# Editing a nanobody against a Hymenobacter VapC toxin

The target was a VapC family toxin from a type II toxin-antitoxin system of Hymenobacter.

Target sequence: MSPTLLDTDTLSLLLRQQPTVDSRAYEYMQVQGVLQFSIITYYESLSGLLYRDARQQLRQFQQLVALHEIVPLTTESVAISARIEADLRSRGQSIGPTDTLIAGIALANNLQLATNNTRHFSRIEGLQLVNWTQ

Starting nanobody, numbered sequentially along its chain: QVQLQESGGGLVQPGGSLRLSCAASGFADDNYPWRWYRQAPGEEREFVAFIFGIFIITNYADSVKGRFTISRDNGKNTLYLQMNSLKPEDTAVYFCVARKQNQRRSWGQGTQVTVSS

In silico complex, binder last:
């Protein structure tokens, strides 16, 4: 049960109580006691809920945030993200700026990444991946 | 920076009870959960319980549920863990964890609990 950063899609599935993700989060909490997601995931999740005017889901999201941790951007994490982006771009394999920022945060904090988008993130050397949908 | 000091550990027989305390110095009441973790020799640190005071929300690891009770005294800025029906597998160093808003989590130095015949 290694320390894990949740990506935006994984957090969205957790908020909707998808059974597999919910069960995996429960097992994770038995050991780690706290969920972690990036400031980028906070932004993406909040903007999506505001666009949908989903008041009850927004309240659930705010309660989740209060109990758990948002992992910030730092100069260190952004430097890692910039190196990833430069390398991937030179190979024609860019994965998008928000994904490289998330990966940089995970690497800077020695976190594995929970994602179901393994094709994009598998391109990043040194990033350990888990898929809570399986 | 919040500073945390655990106390109340000791040697107890199986089935016995202990009450751990964690005192915070300079700690203002905030909207972040206080947590207990434990670490047995040669093992990774694991979650025990948390309490979040704004909604009186508690959560426990399955291994301690029904035997341990987490509580908090905001007037004394102190976190408690009441441990009943202790088992040898509860033997560990127990740590409390808290933080102020916009800071990283602070850990106490730990208090040893030993459950043996």
């Amino acid at each position: 049960m290694s320390p894990t950063l949740l990506d935006t899609d994984t957090l969205s599935l957790l908020l909707r109580q998808q059974p597999t993700v919910d069960s995996r989060a429960y097992e994770y909490m038995q050991v780690q006691g706290v969920l972690q997601f990036s400031i980028i995931t906070y932004y993406e999740s909040l903007s999506g809920l505001l666009y949908r005017d989903a008041r009850q889901q927004l309240r659930q999201f705010q309660q989740l945030v209060a109990l758990h941790e948002i992992v910030p951007l730092t100069t260190e994490s952004v430097a890692i993200s910039a190196r990833i982006e430069a390398d991937l771009r030179s190979r024609g394999q860019s994965i998008g700026p928000t994904d490289t920022l998330i990966a940089g945060i995970a690497l800077a904090n020695n976190l594995q990444l929970a994602t179901n988008n393994t094709r994009h993130f598998s391109r990043i050397e040194g990033l350990q991946l888990v898929n809570w949908t399986q | 920076q919040v500073q945390l000091q655990e106390s109340g550990g000791g040697l107890v027989q199986p089935g016995g009870s202990l009450r751990l305390s964690c005192a915070a110095s300079g700690f203002a009441d905030d909207n972040y959960p206080w947590r207990w973790y434990r670490q047995a020799p040669g093992e990774e640190r694991e979650f025990v319980a948390f309490i979040f005071g704004i909604f009186i929300i508690t959560n426990y690891a399955d291994s301690v549920k029904g035997r341990f009770t987490i509580s908090r005294d905001n007037g004394k800025n102190t976190l408690y863990l009441q441990m009943n029906s202790l088992k040898p597998e509860d033997t560990a160093v127990y740590f409390c964890v808290a933080r102020k808003q916009n800071q990283r989590r602070s850990w106490g130095q730990g208090t040893q609990v030993t459950v043996s015949s």

All structures and binding effects described here were computed rather than measured.

## Q103G and R105S

Q103G with R105S was predicted to impair binding severely relative to the starting design. In the binder's CDR3 loop, Gln103 had no stable target contact, whereas Arg105 lay against target Glu69 and formed a salt bridge with it. The mutant could not be placed reliably on the target, plausibly because a short, neutral serine cannot preserve that charge pair.

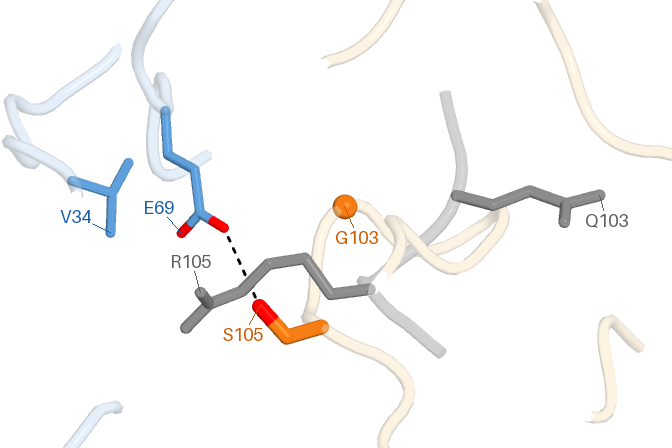
R105S and Q103G near target Val34 and Glu69, with old side chains in gray, new ones in orange and target residues in blue. These views use one predicted model apiece and draw its polar contacts as dashes; the discussion ignores those that don't recur across predictions.

## Y32F and I57V

The pair Y32F and I57V was computed to be highly unfavorable. Binder Tyr32 in CDR1 had hydrogen-bonded to target Glu69, and Ile57 in CDR2 had rested on target Leu67. Phenylalanine lacks the hydrogen-bonding hydroxyl and valine offers less nonpolar surface, so either loss might explain why no clear binding mode emerged.

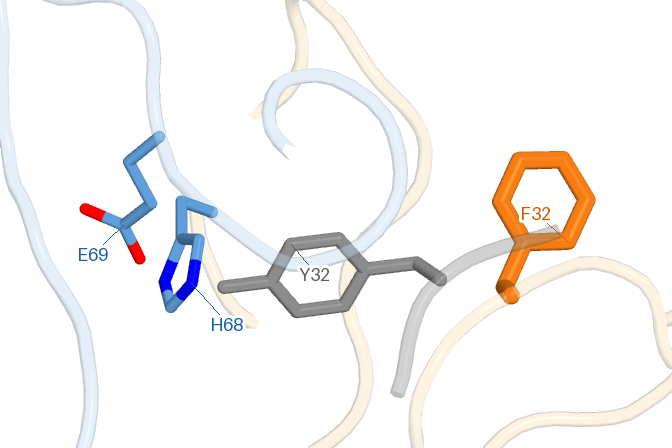
Y32F beside target His68 and Glu69.

## N31D, Y32K and P33T

Three CDR1 edits, N31D, Y32K and P33T, sharply impaired predicted binding. Binder Asn31 had only grazed target Ala66, but Tyr32 had engaged target Glu69 and Pro33 had sat against target Leu67. Although lysine could in principle pair with glutamate, the mutant found no dependable orientation.

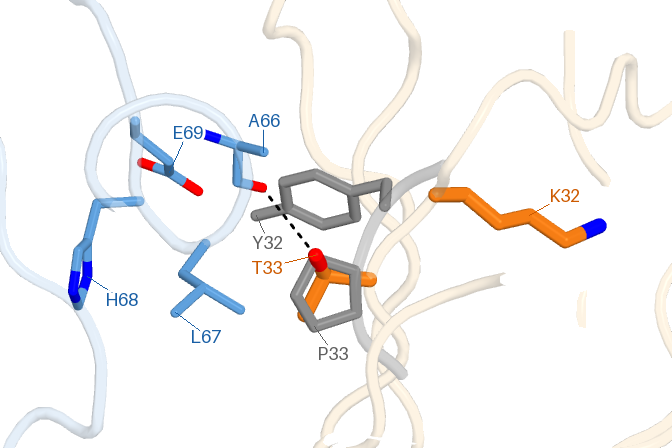
P33T and Y32K with target Ala66, Leu67, His68 and Glu69.

## N31I, F52L and R105N

Combining N31I, F52L and R105N was predicted to be strongly unfavorable. Besides changing the binder's peripheral Asn31, it removed the CDR2 Phe52 ring that covered target Ala66 and Leu67, and the charge that paired with target Glu69. The modelled complex was too uncertain to show what the replacements did.

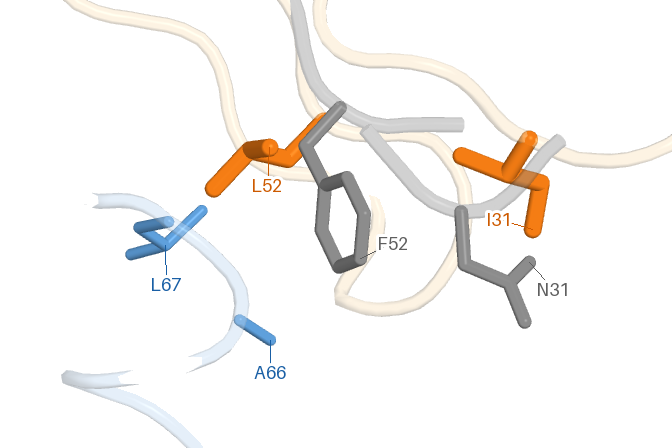
F52L and N31I, overlaid on the starting pose, near target Ala66 and Leu67.

## I56D, K100L and R105S

Predicted binding fell steeply with I56D, K100L and R105S, and no convincing complex formed. Neither binder Ile56 nor Lys100 had touched the target consistently. That left the lost salt bridge to target Glu69 as the simplest explanation, although all three edits also made the binder more negative.

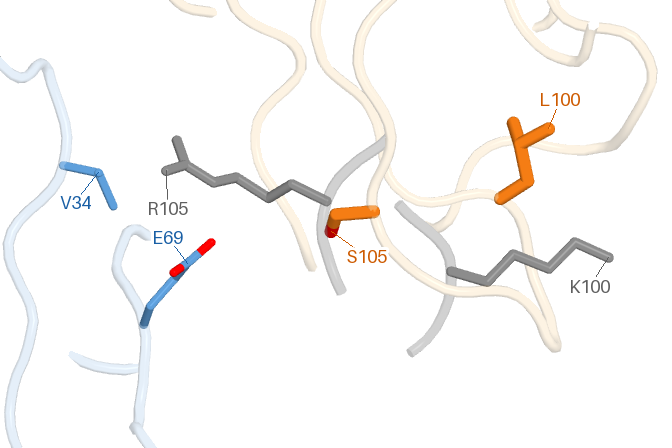
R105S and K100L, superimposed on the starting pose, with target Val34 and Glu69.

## R99K and R105G

In CDR3, R99K plus R105G was computed to impair binding greatly. Binder Arg99 had only brushed target His68, and lysine kept its charge. Glycine removed the side chain that reached target Glu69 and may have loosened the loop, which could explain the mutant's uncertain placement.

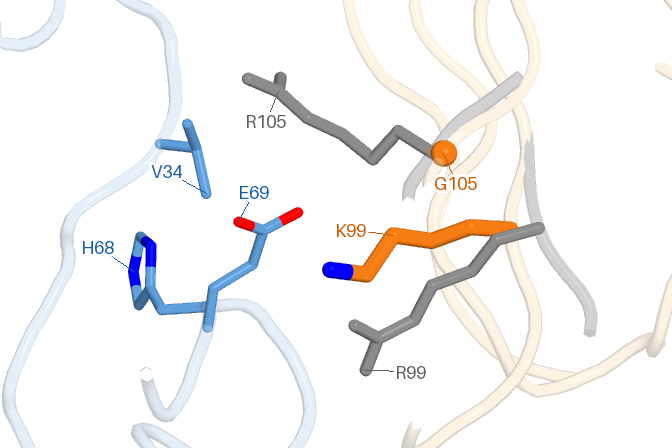
R99K and R105G, laid onto the starting pose, with target Val34, His68 and Glu69.

## Y32D, F52L and R105G

The mutant carrying Y32D, F52L and R105G was predicted to bind far worse and had no well-defined pose. Target Glu69 lost both its tyrosine and arginine partners, and the binder's new aspartate may have repelled it. The ring over target Ala66 and Leu67 was gone too.

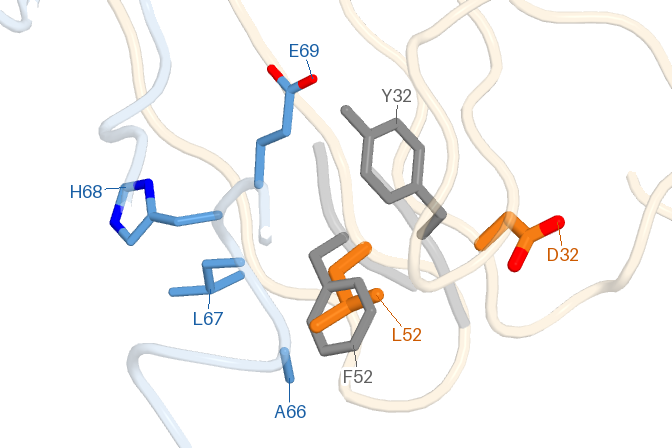
F52L and Y32D with target Ala66, Leu67, His68 and Glu69.

## Y32S and F52S

Y32S and F52S together were computed to be very unfavorable. The binder's two rings had leaned on target Glu69 and on target Ala66 and Leu67, respectively. Small, polar serines probably could not fill either space, and no trustworthy arrangement emerged.

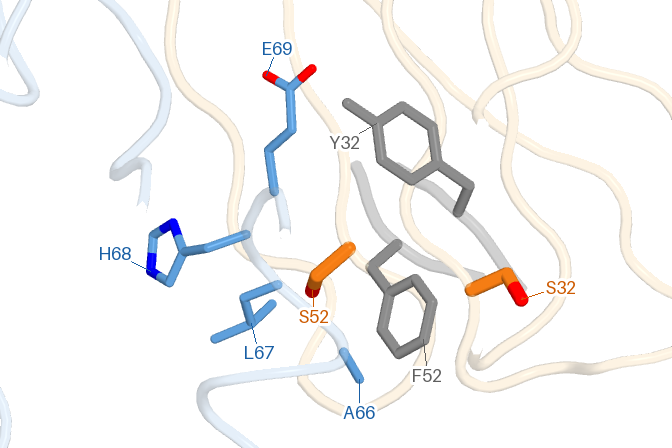
F52S and Y32S near target Ala66, Leu67, His68 and Glu69.

## N31W and N59D

A large predicted loss of binding followed N31W and N59D, leaving the pose unresolved. Binder Asn31 had scarcely reached target Ala66, and Asn59 in CDR2 had no persistent contact. The original contacts therefore did not explain the result.

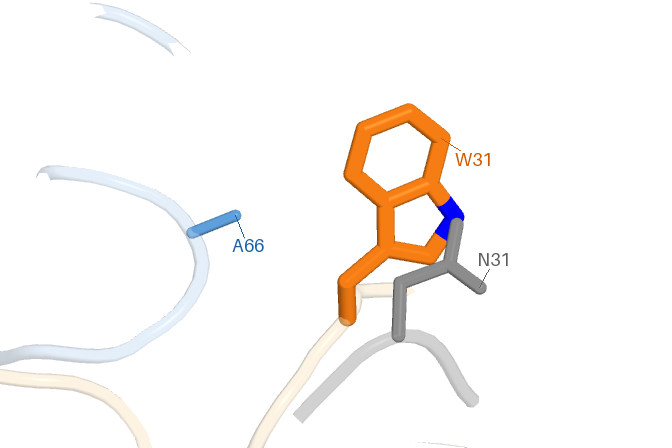
N31W, overlaid on the starting pose, beside target Ala66.

## R35E, F52L and R99K

R35E, F52L and R99K were predicted to impair binding heavily. Binder Arg35 in CDR1 had hydrogen-bonded to the backbone of target Gly33 and Leu67 while lying against target Val34. Glutamate cannot donate hydrogen bonds to backbone carbonyls, a plausible reason for the lack of a reliable complex, though the other edits may have contributed.

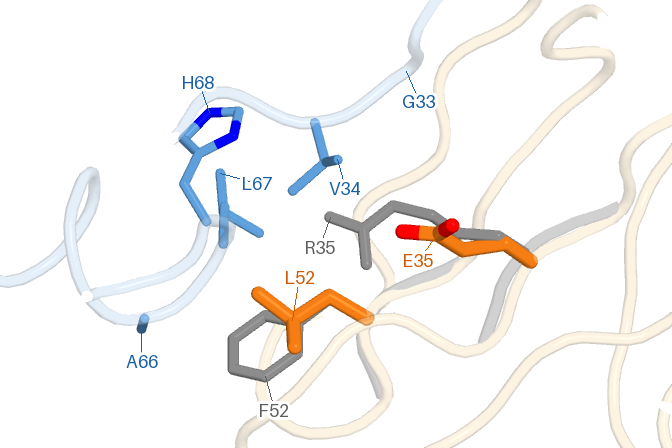
R35E and F52L, laid onto the starting pose, with target Gly33, Val34, Ala66, Leu67 and His68.

## F50L and F52Y

The CDR2 edits F50L and F52Y were predicted to improve binding, and this mutant replaced the starting design as the current lead. Binder Phe50 had pressed against target Leu67, whereas Leu50 only skimmed target Gly33 and Leu67. Binder Tyr52 kept an aromatic ring on target Ala66 and Leu67, unlike the earlier leucine and serine. That preserved packing may explain why tyrosine was tolerated, but the contacts did not reveal the source of the gain.

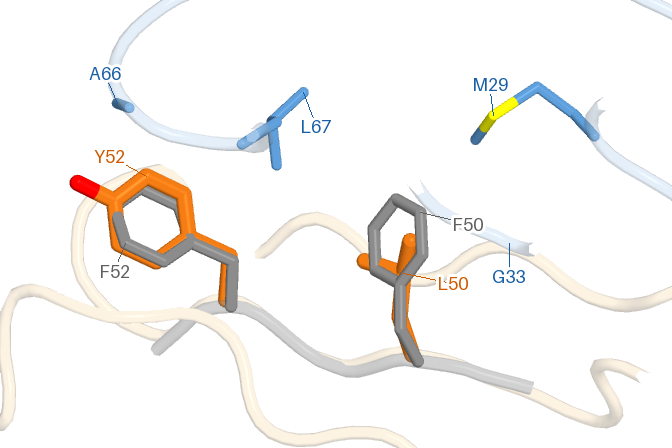
F52Y and F50L with target Met29, Gly33, Ala66 and Leu67.

## P33F, R35L and F55S

Added to the current lead, P33F, R35L and F55S were computed to be strongly unfavorable. Binder Leu35 lost the arginine's backbone hydrogen bonds, Phe33 retained only Leu67 of proline's target partners Ala66 and Leu67, and Ser55 gave up a faint contact with target Gln63.

The binder also shifted, separating its Tyr52 from target Ala66 and Leu67 and undoing the packing of its Asp62 against target Tyr26. New contacts from binder Arg99 to target Leu67 and His68, and from binder Gln101 to target Ala66, apparently did not compensate.

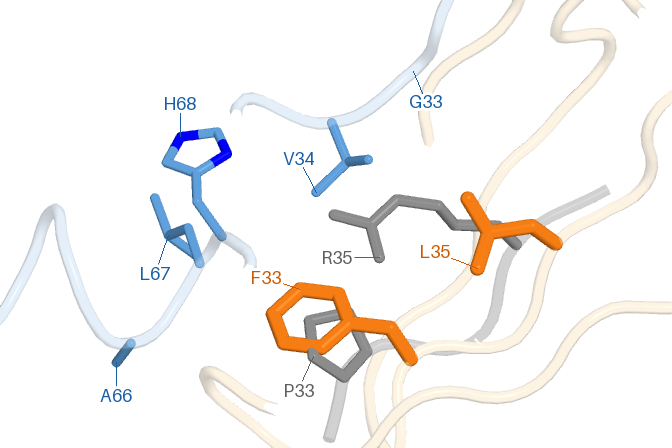
R35L and P33F with target Gly33, Val34, Ala66, Leu67 and His68.

## L50I and R105N

L50I with R105N greatly impaired predicted binding and left the binder's position uncertain. Binder Leu50 had made only light contact, so the likelier cause was that neutral Asn105 could not form the salt bridge to target Glu69.

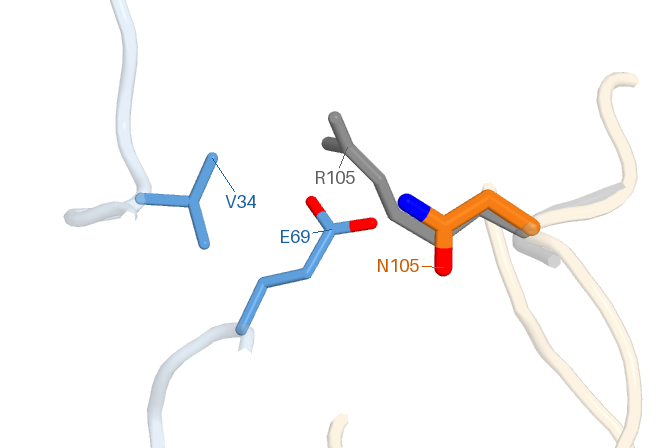
R105N, superimposed on the current lead's pose, near target Val34 and Glu69.

## R104Y and R105K

The CDR3 edits R104Y and R105K were computed to be unfavorable. Binder Arg104 had no lasting contact in the current lead, and Tyr104 merely grazed target Glu69. Binder Lys105 kept a positive charge yet lost the salt bridge, suggesting that arginine's reach or geometry mattered. Closer packing of binder Leu50 against target Leu67 seemed insufficient to offset this.

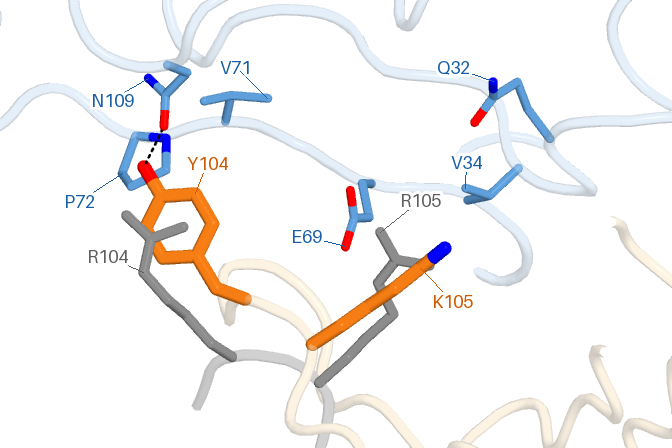
R105K and R104Y with target Gln32, Val34, Glu69, Val71, Pro72 and Asn109.

## N31M and R35E

N31M and R35E were predicted to impair binding drastically, with no credible pose. Binder Asn31 had been only marginally in contact with target Ala66, so the result again pointed to the loss of Arg35's hydrogen bonds to the target backbone.

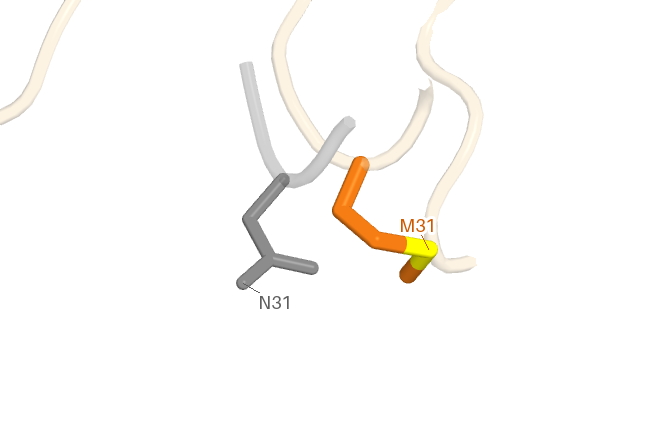
N31M, overlaid on the current lead's pose, with no target residue close enough to draw.

## P33V, F55P and R104F

P33V, F55P and R104F were computed to be favorable and joined F50L and F52Y in the current lead. Binder Val33 kept a nonpolar contact with target Leu67, though not with Ala66, while neither Pro55 nor Phe104 engaged the target steadily.

The new contacts appeared elsewhere in CDR3. Binder Arg99 settled against target Glu69 in a salt bridge, and binder Gln101 hydrogen-bonded to the backbone of target Val65. The edits may thus have helped indirectly by repositioning the loop, although none could be credited alone.

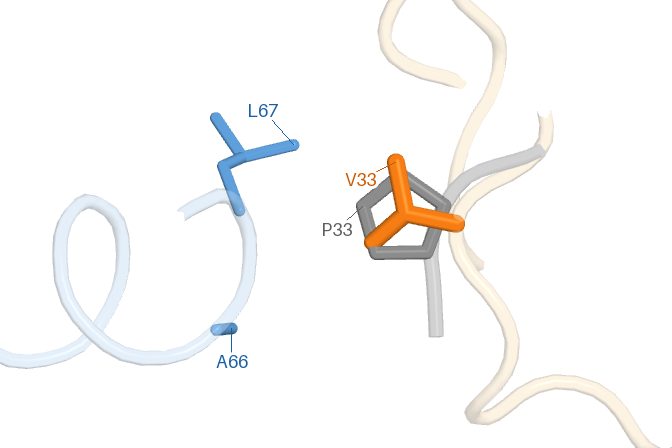
P33V beside target Ala66 and Leu67.

## R35L, Y52A and R99N

Against the current lead, R35L, Y52A and R99N were predicted to be highly unfavorable. They stripped the binder of its hydrogen-bond donor to target Gly33 and Leu67, its ring on target Ala66 and Leu67, and its new salt bridge to target Glu69. Any of these losses could have left the mutant without a settled pose.

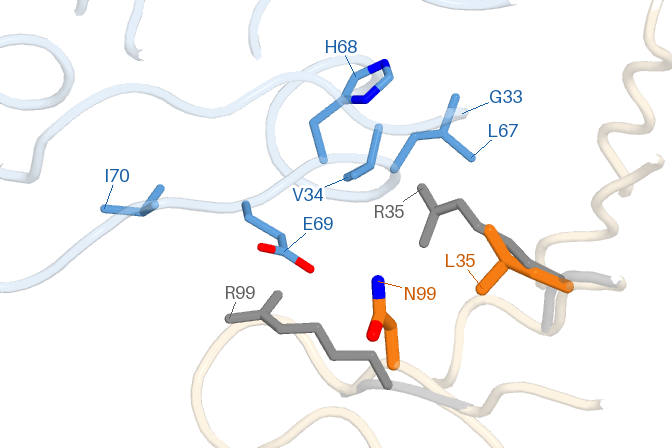
R35L and R99N, laid onto the current lead's pose, with target Gly33, Val34, Leu67, His68, Glu69 and Ile70.

## V33I, Y52W and Q101K

V33I, Y52W and Q101K were computed to impair binding severely. Binder Trp52 still covered target Ala66 and Leu67, but Ile33 touched them only lightly. Binder Gln101 had hydrogen-bonded to the backbone of target Val65 and His68 and rested on target Ile70, and Lys101 kept none of this. Losing the glutamine amide was a likely cause, though it was not tested alone.

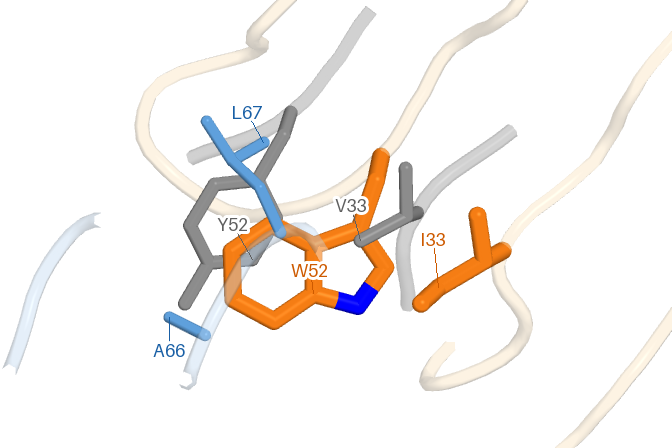
Y52W and V33I with target Ala66 and Leu67.

## The final design

The best design carried P33V, F50L, F52Y, F55P and R104F. It was predicted to bind far better than the starting nanobody, with a confidently modelled interface.

Final sequence: QVQLQESGGGLVQPGGSLRLSCAASGFADDNYVWRWYRQAPGEEREFVALIYGIPIITNYADSVKGRFTISRDNGKNTLYLQMNSLKPEDTAVYFCVARKQNQFRSWGQGTQVTVSS

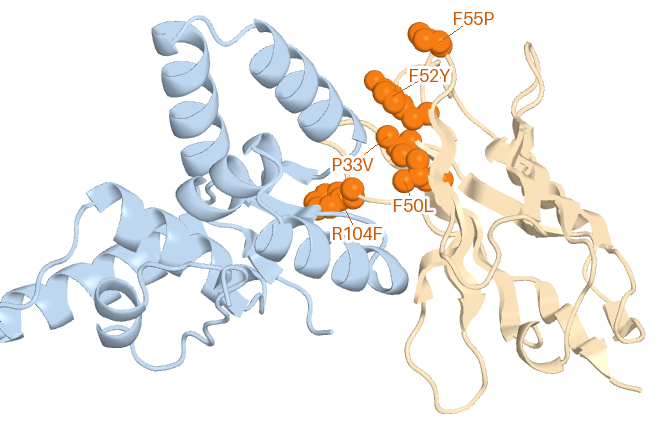
The whole final complex, with the target in pale blue, the binder in pale orange and side chains that differ from the start as orange spheres.

## What this target wants from a binder

The predictions favored hydrogen bonds to the target's exposed backbone: binder Arg35 to target Gly33 and Leu67, and binder Gln101 to target Val65 and His68. Over the target's nonpolar helical residues Ala66 and Leu67, they favored an aromatic ring at binder position 52 and a compact nonpolar side chain at 33, tyrosine and valine in the best design. For the acidic target Glu69, they favored arginines at binder positions 99 and 105.

The binder's framework also contributed, with Tyr37, Glu44 and Phe47 meeting target Val31 to Gly33, and Asp62 hydrogen-bonding to target Tyr26 and Gln30. These positions were never edited, so their preferences remained untested.

The predictions disfavored every mutant that replaced binder Arg35 or Arg105, even with lysine at 105, or removed the ring at 52. The same held for replacing binder Gln101 and, in the starting design, Tyr32. Because edits always came in groups, these preferences are inferences, best supported where different combinations agreed.